# A nanobody against a Burkholderiales DUF4936 protein

The target sequence, a DUF4936 domain-containing protein from Burkholderiales or one domain of it: MARRLYVYYRVPQALLAATVAAVRQVQTALAAAHPGLQTELLRRPELRDGEVTLMETYAGPLSEAVFAAITQATSALPQPRHSEWFQPLE

The starting binder, a 113-residue nanobody: QVQLQESGGGLVQAGGSLRLSCAASGNISGILVYGWYRQAPGKEREFVAAIFPNGITAYADSVKGRFTISRDNAKNTVYLQMNSLKPEDTAVYYCASNYTKYWGQGTQVTVSS

A model of the two together, with the target as the first chain:
Amino acid sequence: MARRLYVYYRVPQALLAATVAAVRQVQTALAAAHPGLQTELLRRPELRDGEVTLMETYAGPLSEAVFAAITQATSALPQPRHSEWFQPLE
Amino acid sequence: QVQLQESGGGLVQAGGSLRLSCAASGNISGILVYGWYRQAPGKEREFVAAIFPNGITAYADSVKGRFTISRDNAKNTVYLQMNSLKPEDTAVYYCASNYTKYWGQGTQVTVSS
């Protein structure tokens, strides 16, 4: 059963490049450690008050253990983290 | 469970320099990034500078070329060297870690014309 987790937050534009690198490093490590976990990193196209909205996506077998691993591995990334859970329709 | 304590603020003449310090203590093993933010009266807190592991740095456009962030890992201390100060730099400066997760109490910087 595949679930999807979407996590978004804003970062100052000046921090964008370093933040993208940090998120990609974390997501690559998570995908390597958890077979079937798919990750993406997205942004809104527009700026809002000099900030960029980033969205981390996680899809696949998101067991409680995998979710806990995501939470721990991303604990140093931007705050506040707004999380939304979805599952695919048939 | 991270404590951040700023020091080094004060009054300085335009064109002058100040060096701010931020001492980190507590459970600091999980800190990815240290940064400086500032808040002028009547304005929102704004990003100033950040330093990541391996020395990667980032700066707001308004301070690029004038401010330098650095860290001393042995002392768990982050510094902000502020040169060529302008009256527009007058603000309370806050140390933060992991973006905006942990904050210090702030130190006042006042730049006179």
């Amino acid at each position: 059963m595949a679930r999807r987790l979407y996590v978004y937050y804003r970062v100052p534009q000046a921090l964008l490049a370093a933040t993208v690198a940090a998120v990609r490093q974390v997501q690559t490590a998570l995908a390597a450690a958890h077979p079937g976990l798919q990750t993406e990193l997205l942004r809104r196209p527009e700026l809002r008050d000099g900030e960029v909205t980033l969205m981390e996506t996680y899809a696949g077998p998101l067991s409680e253990a995998v979710f806990a691993a995501i939470t721990q591995a991303t604990s140093a990334l931007p705050q506040p983290r707004h999380s939304e859970w979805f599952q695919p329709l048939e | 469970q991270v404590q951040l304590q700023e020091s080094g603020g004060g009054l300085v003449q335009a064109g002058g320099s100040l060096r701010l310090s931020c001492a980190a203590s507590g459970n600091i093993s999980g800190i990815l990034v240290y940064g400086w933010y500032r808040q002028a009266p009547g304005k929102e807190r704004e990003f100033v500078a950040a330093i990541f592991p391996n020395g990667i740095t980032a700066y707001a456009d308004s301070v690029k070329g004038r401010f330098t962030i650095s860290r001393d890992n042995a002392k768990n201390t982050v510094y902000l060297q502020m040169n060529s100060l302008k009256p527009e730099d007058t603000a309370v400066y806050y140390c933060a870690s992991n973006y905006t997760k942990y904050w210090g109490q702030g130190t006042q910087v006042t730049v006179s014309s």

The site on the target took in strand residues Val11 and Pro12, a helical face running through Ala14, Leu15, Ala18, Thr19 and Ala22, and a loop from Ser75 to Gln79. Both chains are numbered sequentially, without an antibody numbering scheme.

Every structure and binding outcome here came from computation, and none from experiment. Each candidate was made by mutating the best nanobody so far, the incumbent, and was compared with it.

## CDR1 and CDR2 beside the target helix

The first candidate had serine in place of Gly30 in CDR1, along with alanine in place of Ile56 and glycine in place of Ala58 in CDR2. The old residues only grazed the target, at Ala76, Ala18 and the Ala14–Leu15 pair, respectively. Predicted binding improved, and this became the incumbent.

The replacements made the same faint contacts, but their surroundings shifted. The nanobody's Ala50 now rested on target Leu15 and its Tyr99 reached target Val11, while framework Phe47 left target Ala14. Trimming CDR2 may have let the helix settle closer, though no single mutation could be credited.

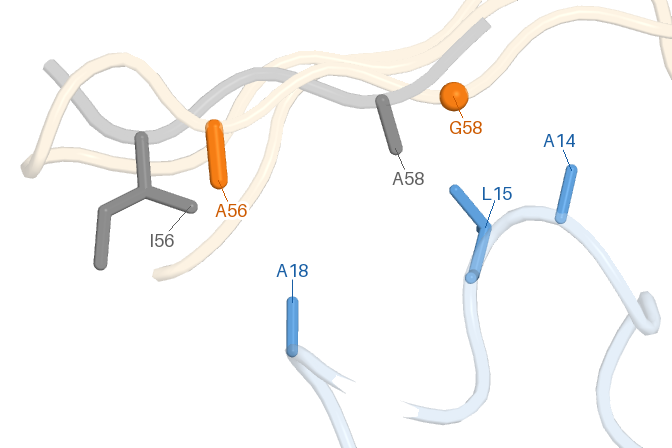
Glycine in place of Ala58 and alanine in place of Ile56 near target Ala14, Leu15 and Ala18, with old side chains gray, new ones orange and target residues blue. Each close-up shows one of several predicted models, with close polar atoms joined by dashes; the text counts only contacts that most of the models share.

Next came threonine in place of Tyr34, a CDR1 residue with no consistent target contact. This was predicted to be beneficial and was kept. Thr34 made no lasting contact either, but nearby Leu32 gained one with target Ala22. Removing the large ring perhaps gave CDR1 room to adjust.

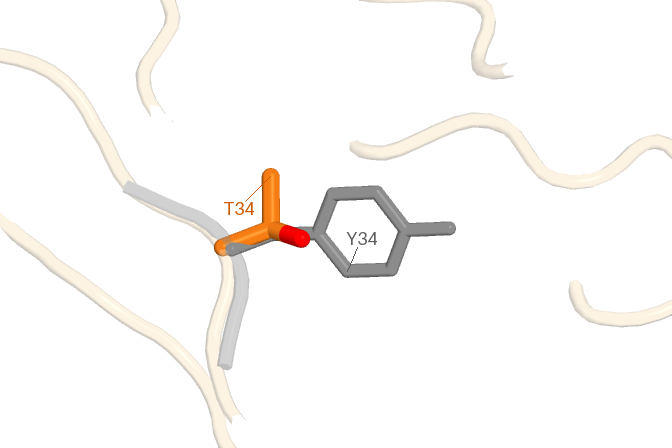
Threonine in place of Tyr34, with no target residue near enough to draw.

The following candidate combined leucine in place of Gly58, isoleucine in place of Tyr59 and glutamine in place of Thr100. Gly58 had skimmed target Ala14 and Leu15, Tyr59 had skimmed Ala14, and Thr100 in CDR3 had hydrogen-bonded to the backbone of target Gln79. Predicted binding fell sharply, and the complex could not be modelled reliably. Crowding at position 58 and loss of the hydrogen bond were both plausible causes.

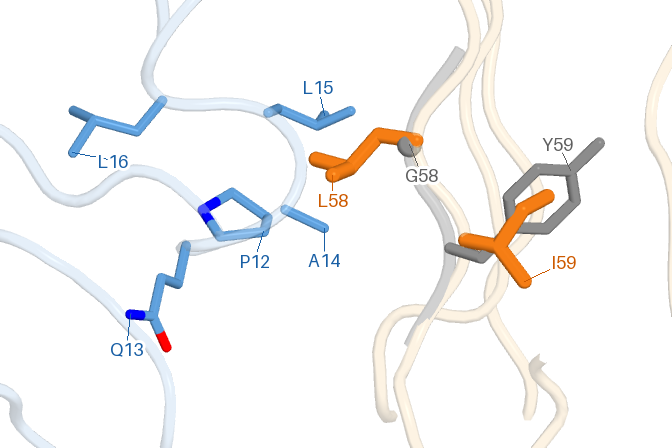
Leucine in place of Gly58 and isoleucine in place of Tyr59, overlaid on the incumbent's pose near target Pro12, Ala14 and Leu15.

## The CDR3 contacts and their surroundings

Tyr99 of CDR3 bridged the target's helix and loop, lying against Leu15, Thr19, Leu77 and Pro78 and hydrogen-bonding to Thr19. With phenylalanine in its place, predicted binding was reduced. The ring kept those neighbors but lacked the hydroxyl, suggesting that the bond to Thr19 added something beyond hydrophobic packing.

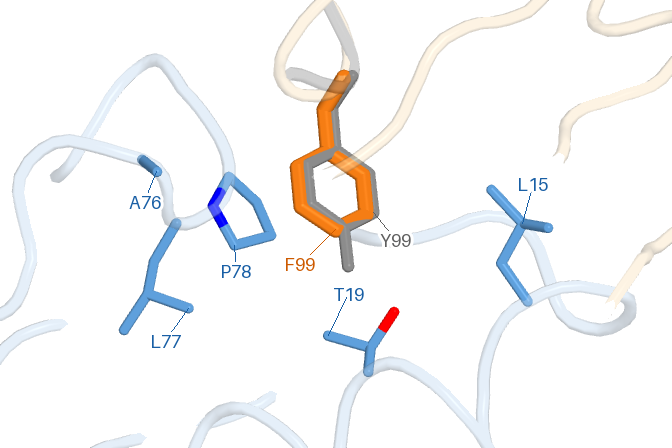
Phenylalanine in place of Tyr99 among target Leu15, Thr19, Leu77 and Pro78.

Also in CDR3, valine went in place of Lys101, which had hydrogen-bonded to the backbone of target Ser75 and leaned on Gln79. The mutation was predicted to be strongly deleterious. Valine still touched Gln79, but its short, nonpolar side chain could not donate a hydrogen bond, which probably explained much of the loss. Elsewhere, Leu32 left target Ala22 and Phe47 returned to target Ala14.

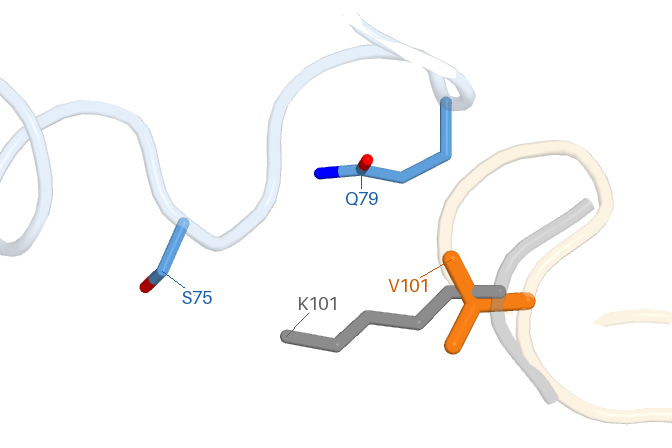
Valine in place of Lys101 beside target Ser75 and Gln79.

Back in CDR2, a candidate carried serine in place of Gly58, at the light contact with target Ala14 and Leu15. Predicted binding was greatly reduced. Serine brushed the same residues, but Ala50 lost target Leu15 and Phe47 regained target Ala14, undoing part of the first candidate's rearrangement. Even a small side chain here seemed to hold the helix away.

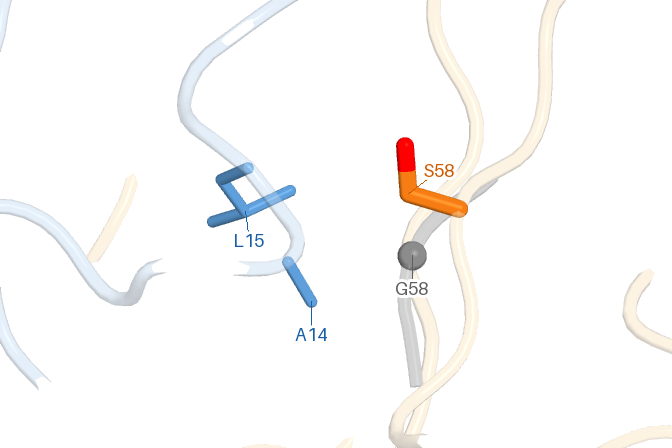
Serine in place of Gly58 next to target Ala14 and Leu15.

Another candidate brought together glycine in place of Ser30, tyrosine in place of Leu32 and lysine in place of Ala50. On the target, Ser30 had grazed Ala76, Leu32 had touched Ala22 and Ala76, and Ala50 had sat against Leu15. The set was predicted to be highly deleterious and gave no dependable structure. A long, charged lysine likely suited the hydrophobic Leu15 poorly, but the other mutations may also have contributed.

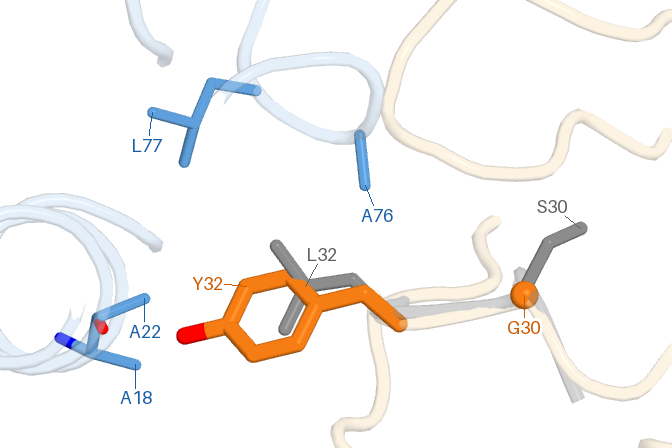
Tyrosine in place of Leu32 and glycine in place of Ser30, overlaid on the incumbent's pose near target Ala18, Ala22, Ala76 and Leu77.

Asn98 of CDR3 lay against target Ala76. Putting aspartate in its place reduced predicted binding steeply. The contact survived, so packing did not explain the result. Aspartate has nearly the same shape as asparagine, and its negative charge or missing amide donor may have been the problem.

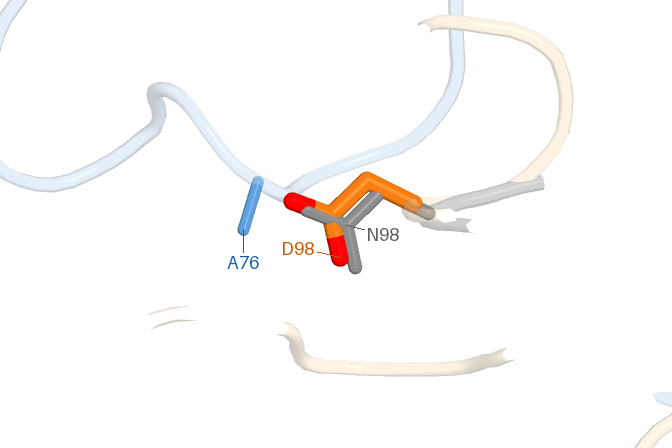
Aspartate in place of Asn98 against target Ala76.

## The CDR2 rim and the patch around Leu15

Arginine was then tried in place of Pro53, a CDR2 residue that made no stable contact with the target. Predicted binding improved, making this candidate the incumbent. Arg53 found no regular partner either, so the contacts left the gain unexplained. Releasing proline's constraint on the backbone was one possibility.

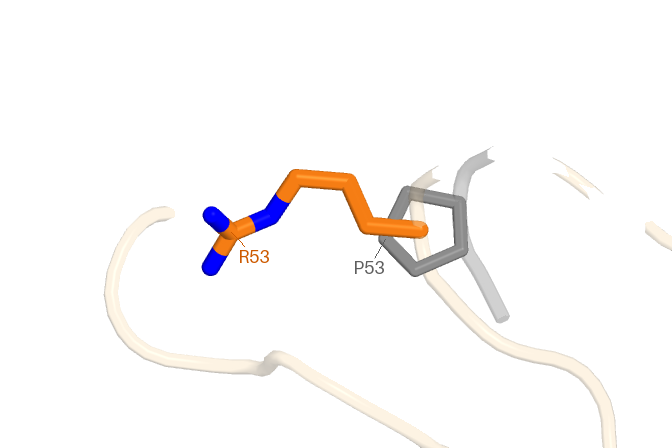
Arginine in place of Pro53, with no target residue within drawing range.

The next candidate had serine in place of Asn54, phenylalanine in place of Tyr99 and lysine in place of Thr100. Asn54 had no persistent target contact. Tyr99 had touched target Val11, Leu15, Thr19, Leu77 and Pro78 and bonded to Thr19, while Thr100 had bonded to the Gln79 backbone. Together, the mutations were predicted to be deleterious.

Both hydrogen bonds disappeared, as did the Val11 contact. Ser54 remained uninvolved, Lys100 only brushed target Glu51 and Gln79, and the nanobody's Phe52 picked up target Thr19. Phe99 had already been unfavorable alone, so the effects of the other mutations remained uncertain.

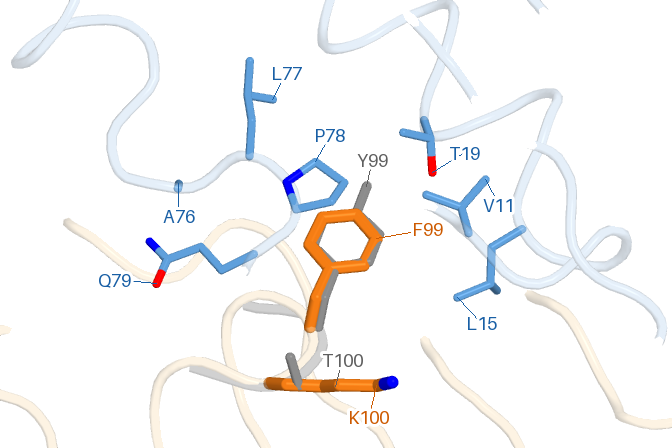
Phenylalanine in place of Tyr99 and lysine in place of Thr100 near target Val11, Leu15, Thr19, Pro78 and Gln79.

Glycine in place of Tyr99 removed the whole side chain that had spanned the target's helix and loop. Predicted binding dropped drastically, with no trustworthy placement of the nanobody. The loss exceeded that seen with phenylalanine, implying that the ring mattered as well as its hydroxyl, although glycine could also have loosened CDR3.

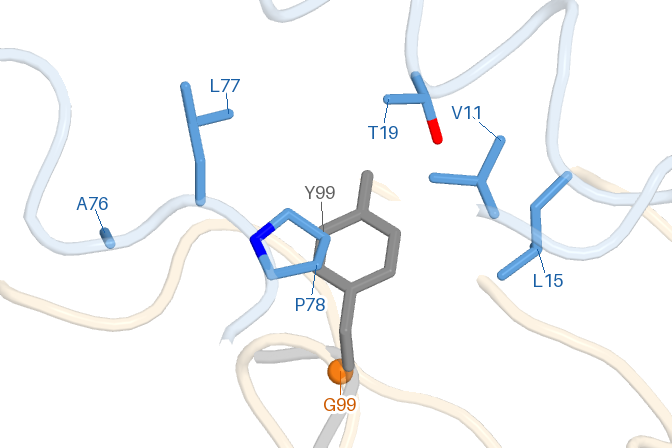
Glycine in place of Tyr99 facing target Val11, Leu15, Thr19, Leu77 and Pro78.

In CDR2, leucine was put in place of Ala50, whose methyl group met target Leu15. This was predicted to be severely deleterious, and the binding geometry became uncertain. Leucine was a chemical match for its hydrophobic neighbor, so size was the likely obstacle. That also fitted the earlier candidate containing Lys50.

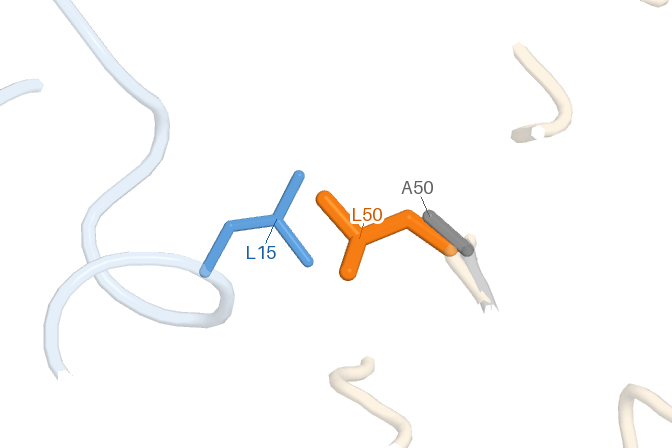
Leucine in place of Ala50, overlaid on the incumbent's pose beside target Leu15.

Alanine in place of Tyr99 left a methyl group where the ring had lain between target Leu15 and Pro78. Predicted binding was much reduced, and no convincing complex emerged. Alanine is less flexible than glycine, so their shared outcome pointed to the missing ring as the main cause.

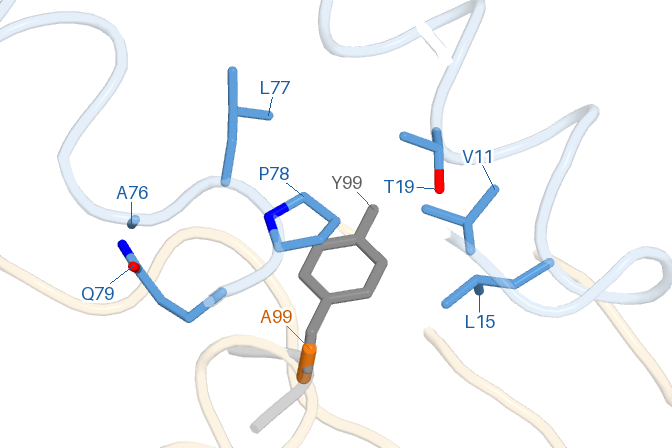
Alanine in place of Tyr99 facing target Val11, Leu15, Thr19, Leu77 and Pro78.

## Along the Ser75–Gln79 loop and back to the helix

A candidate with serine in place of Leu32 altered the CDR1 residue linking target Ala22 and Ala76. It was predicted to be deleterious. Serine formed a hydrogen bond to the Ala76 backbone but gave up the packing on both alanines. The new bond apparently did not repay the lost hydrophobic contact.

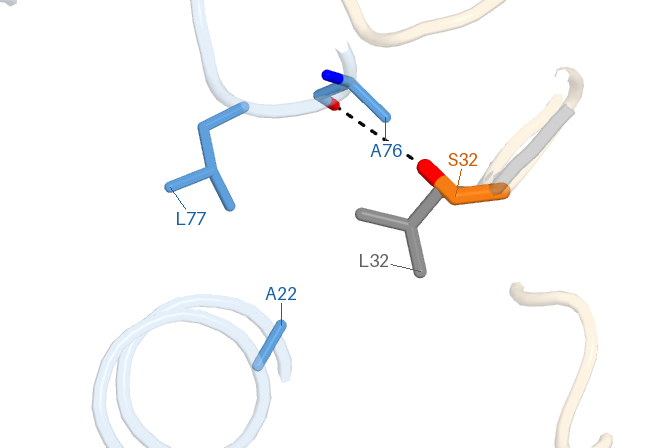
Serine in place of Leu32 near target Ala22, Ala76 and Leu77.

Arginine went in place of Lys101, the partner of target Ser75 and Gln79. Predicted binding was essentially unchanged, and the incumbent kept its lysine. Arginine preserved the bond to the Ser75 backbone without packing on Gln79. Valine had done the reverse and fared far worse, suggesting that a long, positively charged donor mattered more than the Gln79 contact.

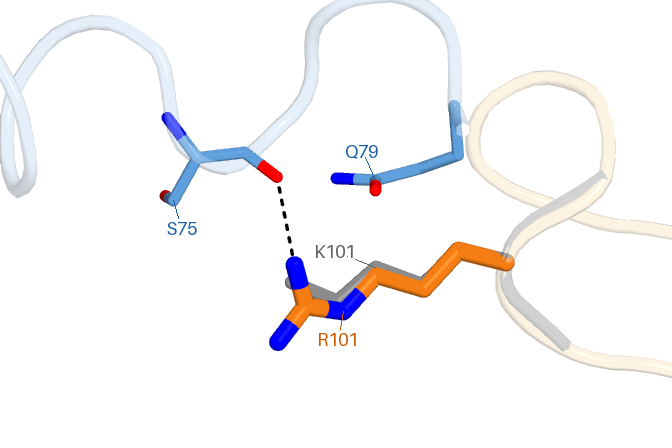
Arginine in place of Lys101 beside target Ser75 and Gln79.

One candidate joined leucine in place of Phe52, phenylalanine in place of Tyr59 and glutamate in place of Lys101. Phe52 had covered target Leu15 and Ala18, Tyr59 had grazed Ala14, and Lys101 had held Ser75 and Gln79. Predicted binding was heavily reduced, leaving no reliable model of the complex. Glutamate cannot normally donate to a backbone carbonyl, and leucine offers less surface than phenylalanine, but their effects could not be separated.

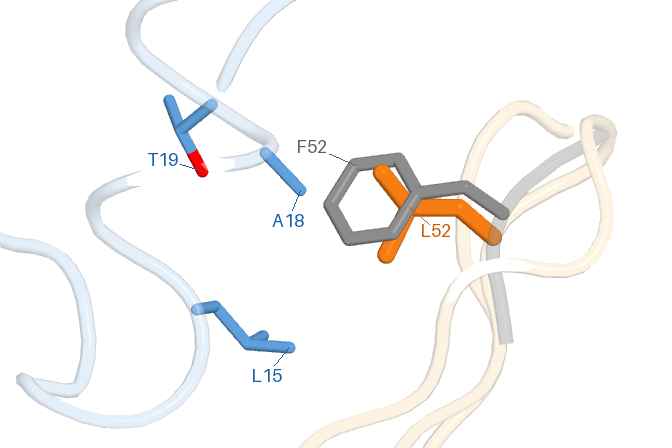
Leucine in place of Phe52 near target Leu15, Ala18 and Thr19.

Tyrosine in place of Asn98 changed the CDR3 residue resting on target Ala76. The mutation was predicted to be strongly deleterious, and the nanobody had no well-defined position on the target. There was probably too little room for a ring so close to the loop.

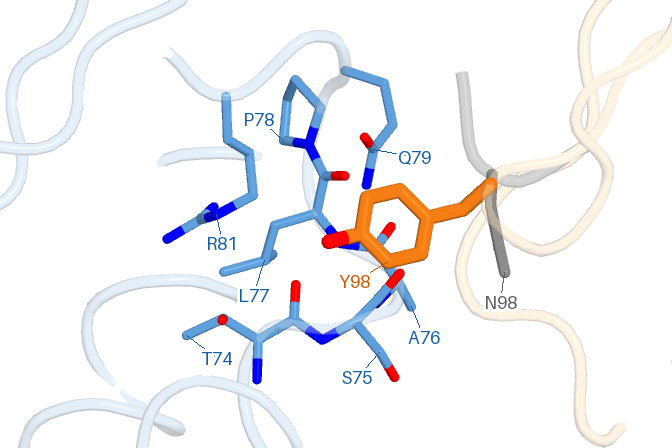
Tyrosine in place of Asn98, overlaid on the incumbent's pose near the target loop from Ser75 to Gln79.

Histidine was also tried in place of Asn98, at the same Ala76 contact. Predicted binding was reduced by a wide margin. His98 still touched Ala76, but Leu32 lost that target residue, Tyr99 lost target Val11, and Lys101 lost its bond to target Ser75. Taken with aspartate and tyrosine, this suggested that both the size and the neutral amide of asparagine mattered.

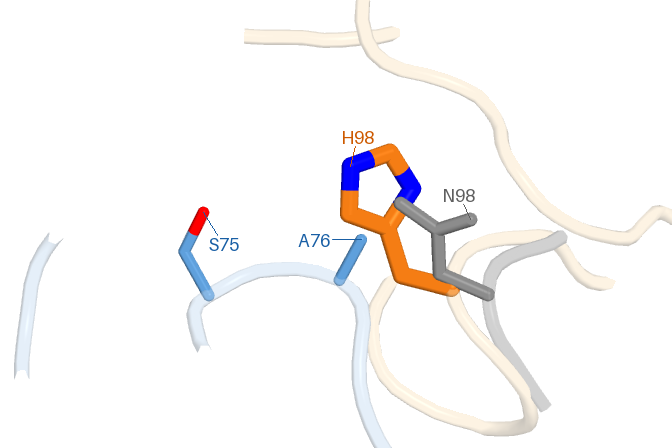
Histidine in place of Asn98 beside target Ser75 and Ala76.

## The interface as a whole

The best design was the candidate that introduced Arg53, and it also carried Ser30, Thr34, Ala56 and Gly58. Its interface was modelled with confidence, and its predicted binding was greatly improved over the start.

Its sequence: QVQLQESGGGLVQAGGSLRLSCAASGNISSILVTGWYRQAPGKEREFVAAIFRNGATGYADSVKGRFTISRDNAKNTVYLQMNSLKPEDTAVYYCASNYTKYWGQGTQVTVSS

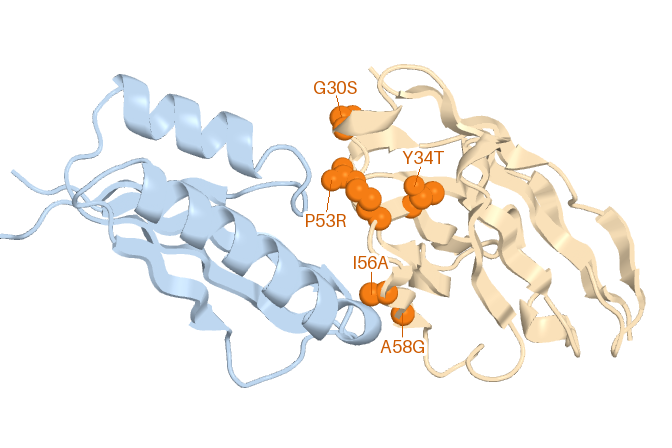
The final complex, with the target pale blue, the nanobody pale orange and side chains that differ from the start as orange spheres.

The predictions favored a binder with tyrosine at position 99, its ring bridging the target's Leu15 and Leu77–Pro78 and its hydroxyl bonding to Thr19. Along the target loop, they favored Asn98 against Ala76, lysine or arginine at 101 for the Ser75 backbone, and hydrophobic Leu32 between Ala22 and Ala76. The binder's Thr100 bonded to the Gln79 backbone, and its Phe47 and Phe52 flanked target Leu15, though none of these was mutated alone.

Near the target helix, the predictions favored keeping binder residues small, with alanine at 50 and glycine at 58. The mutations carried forward all lay at the rim of the interface or outside it, including Thr34 and Arg53. The predicted liabilities were added bulk at 50 or 58, a ring or negative charge at 98, serine at 32, and removal of the ring or hydroxyl at 99 or the hydrogen-bond donor at 101.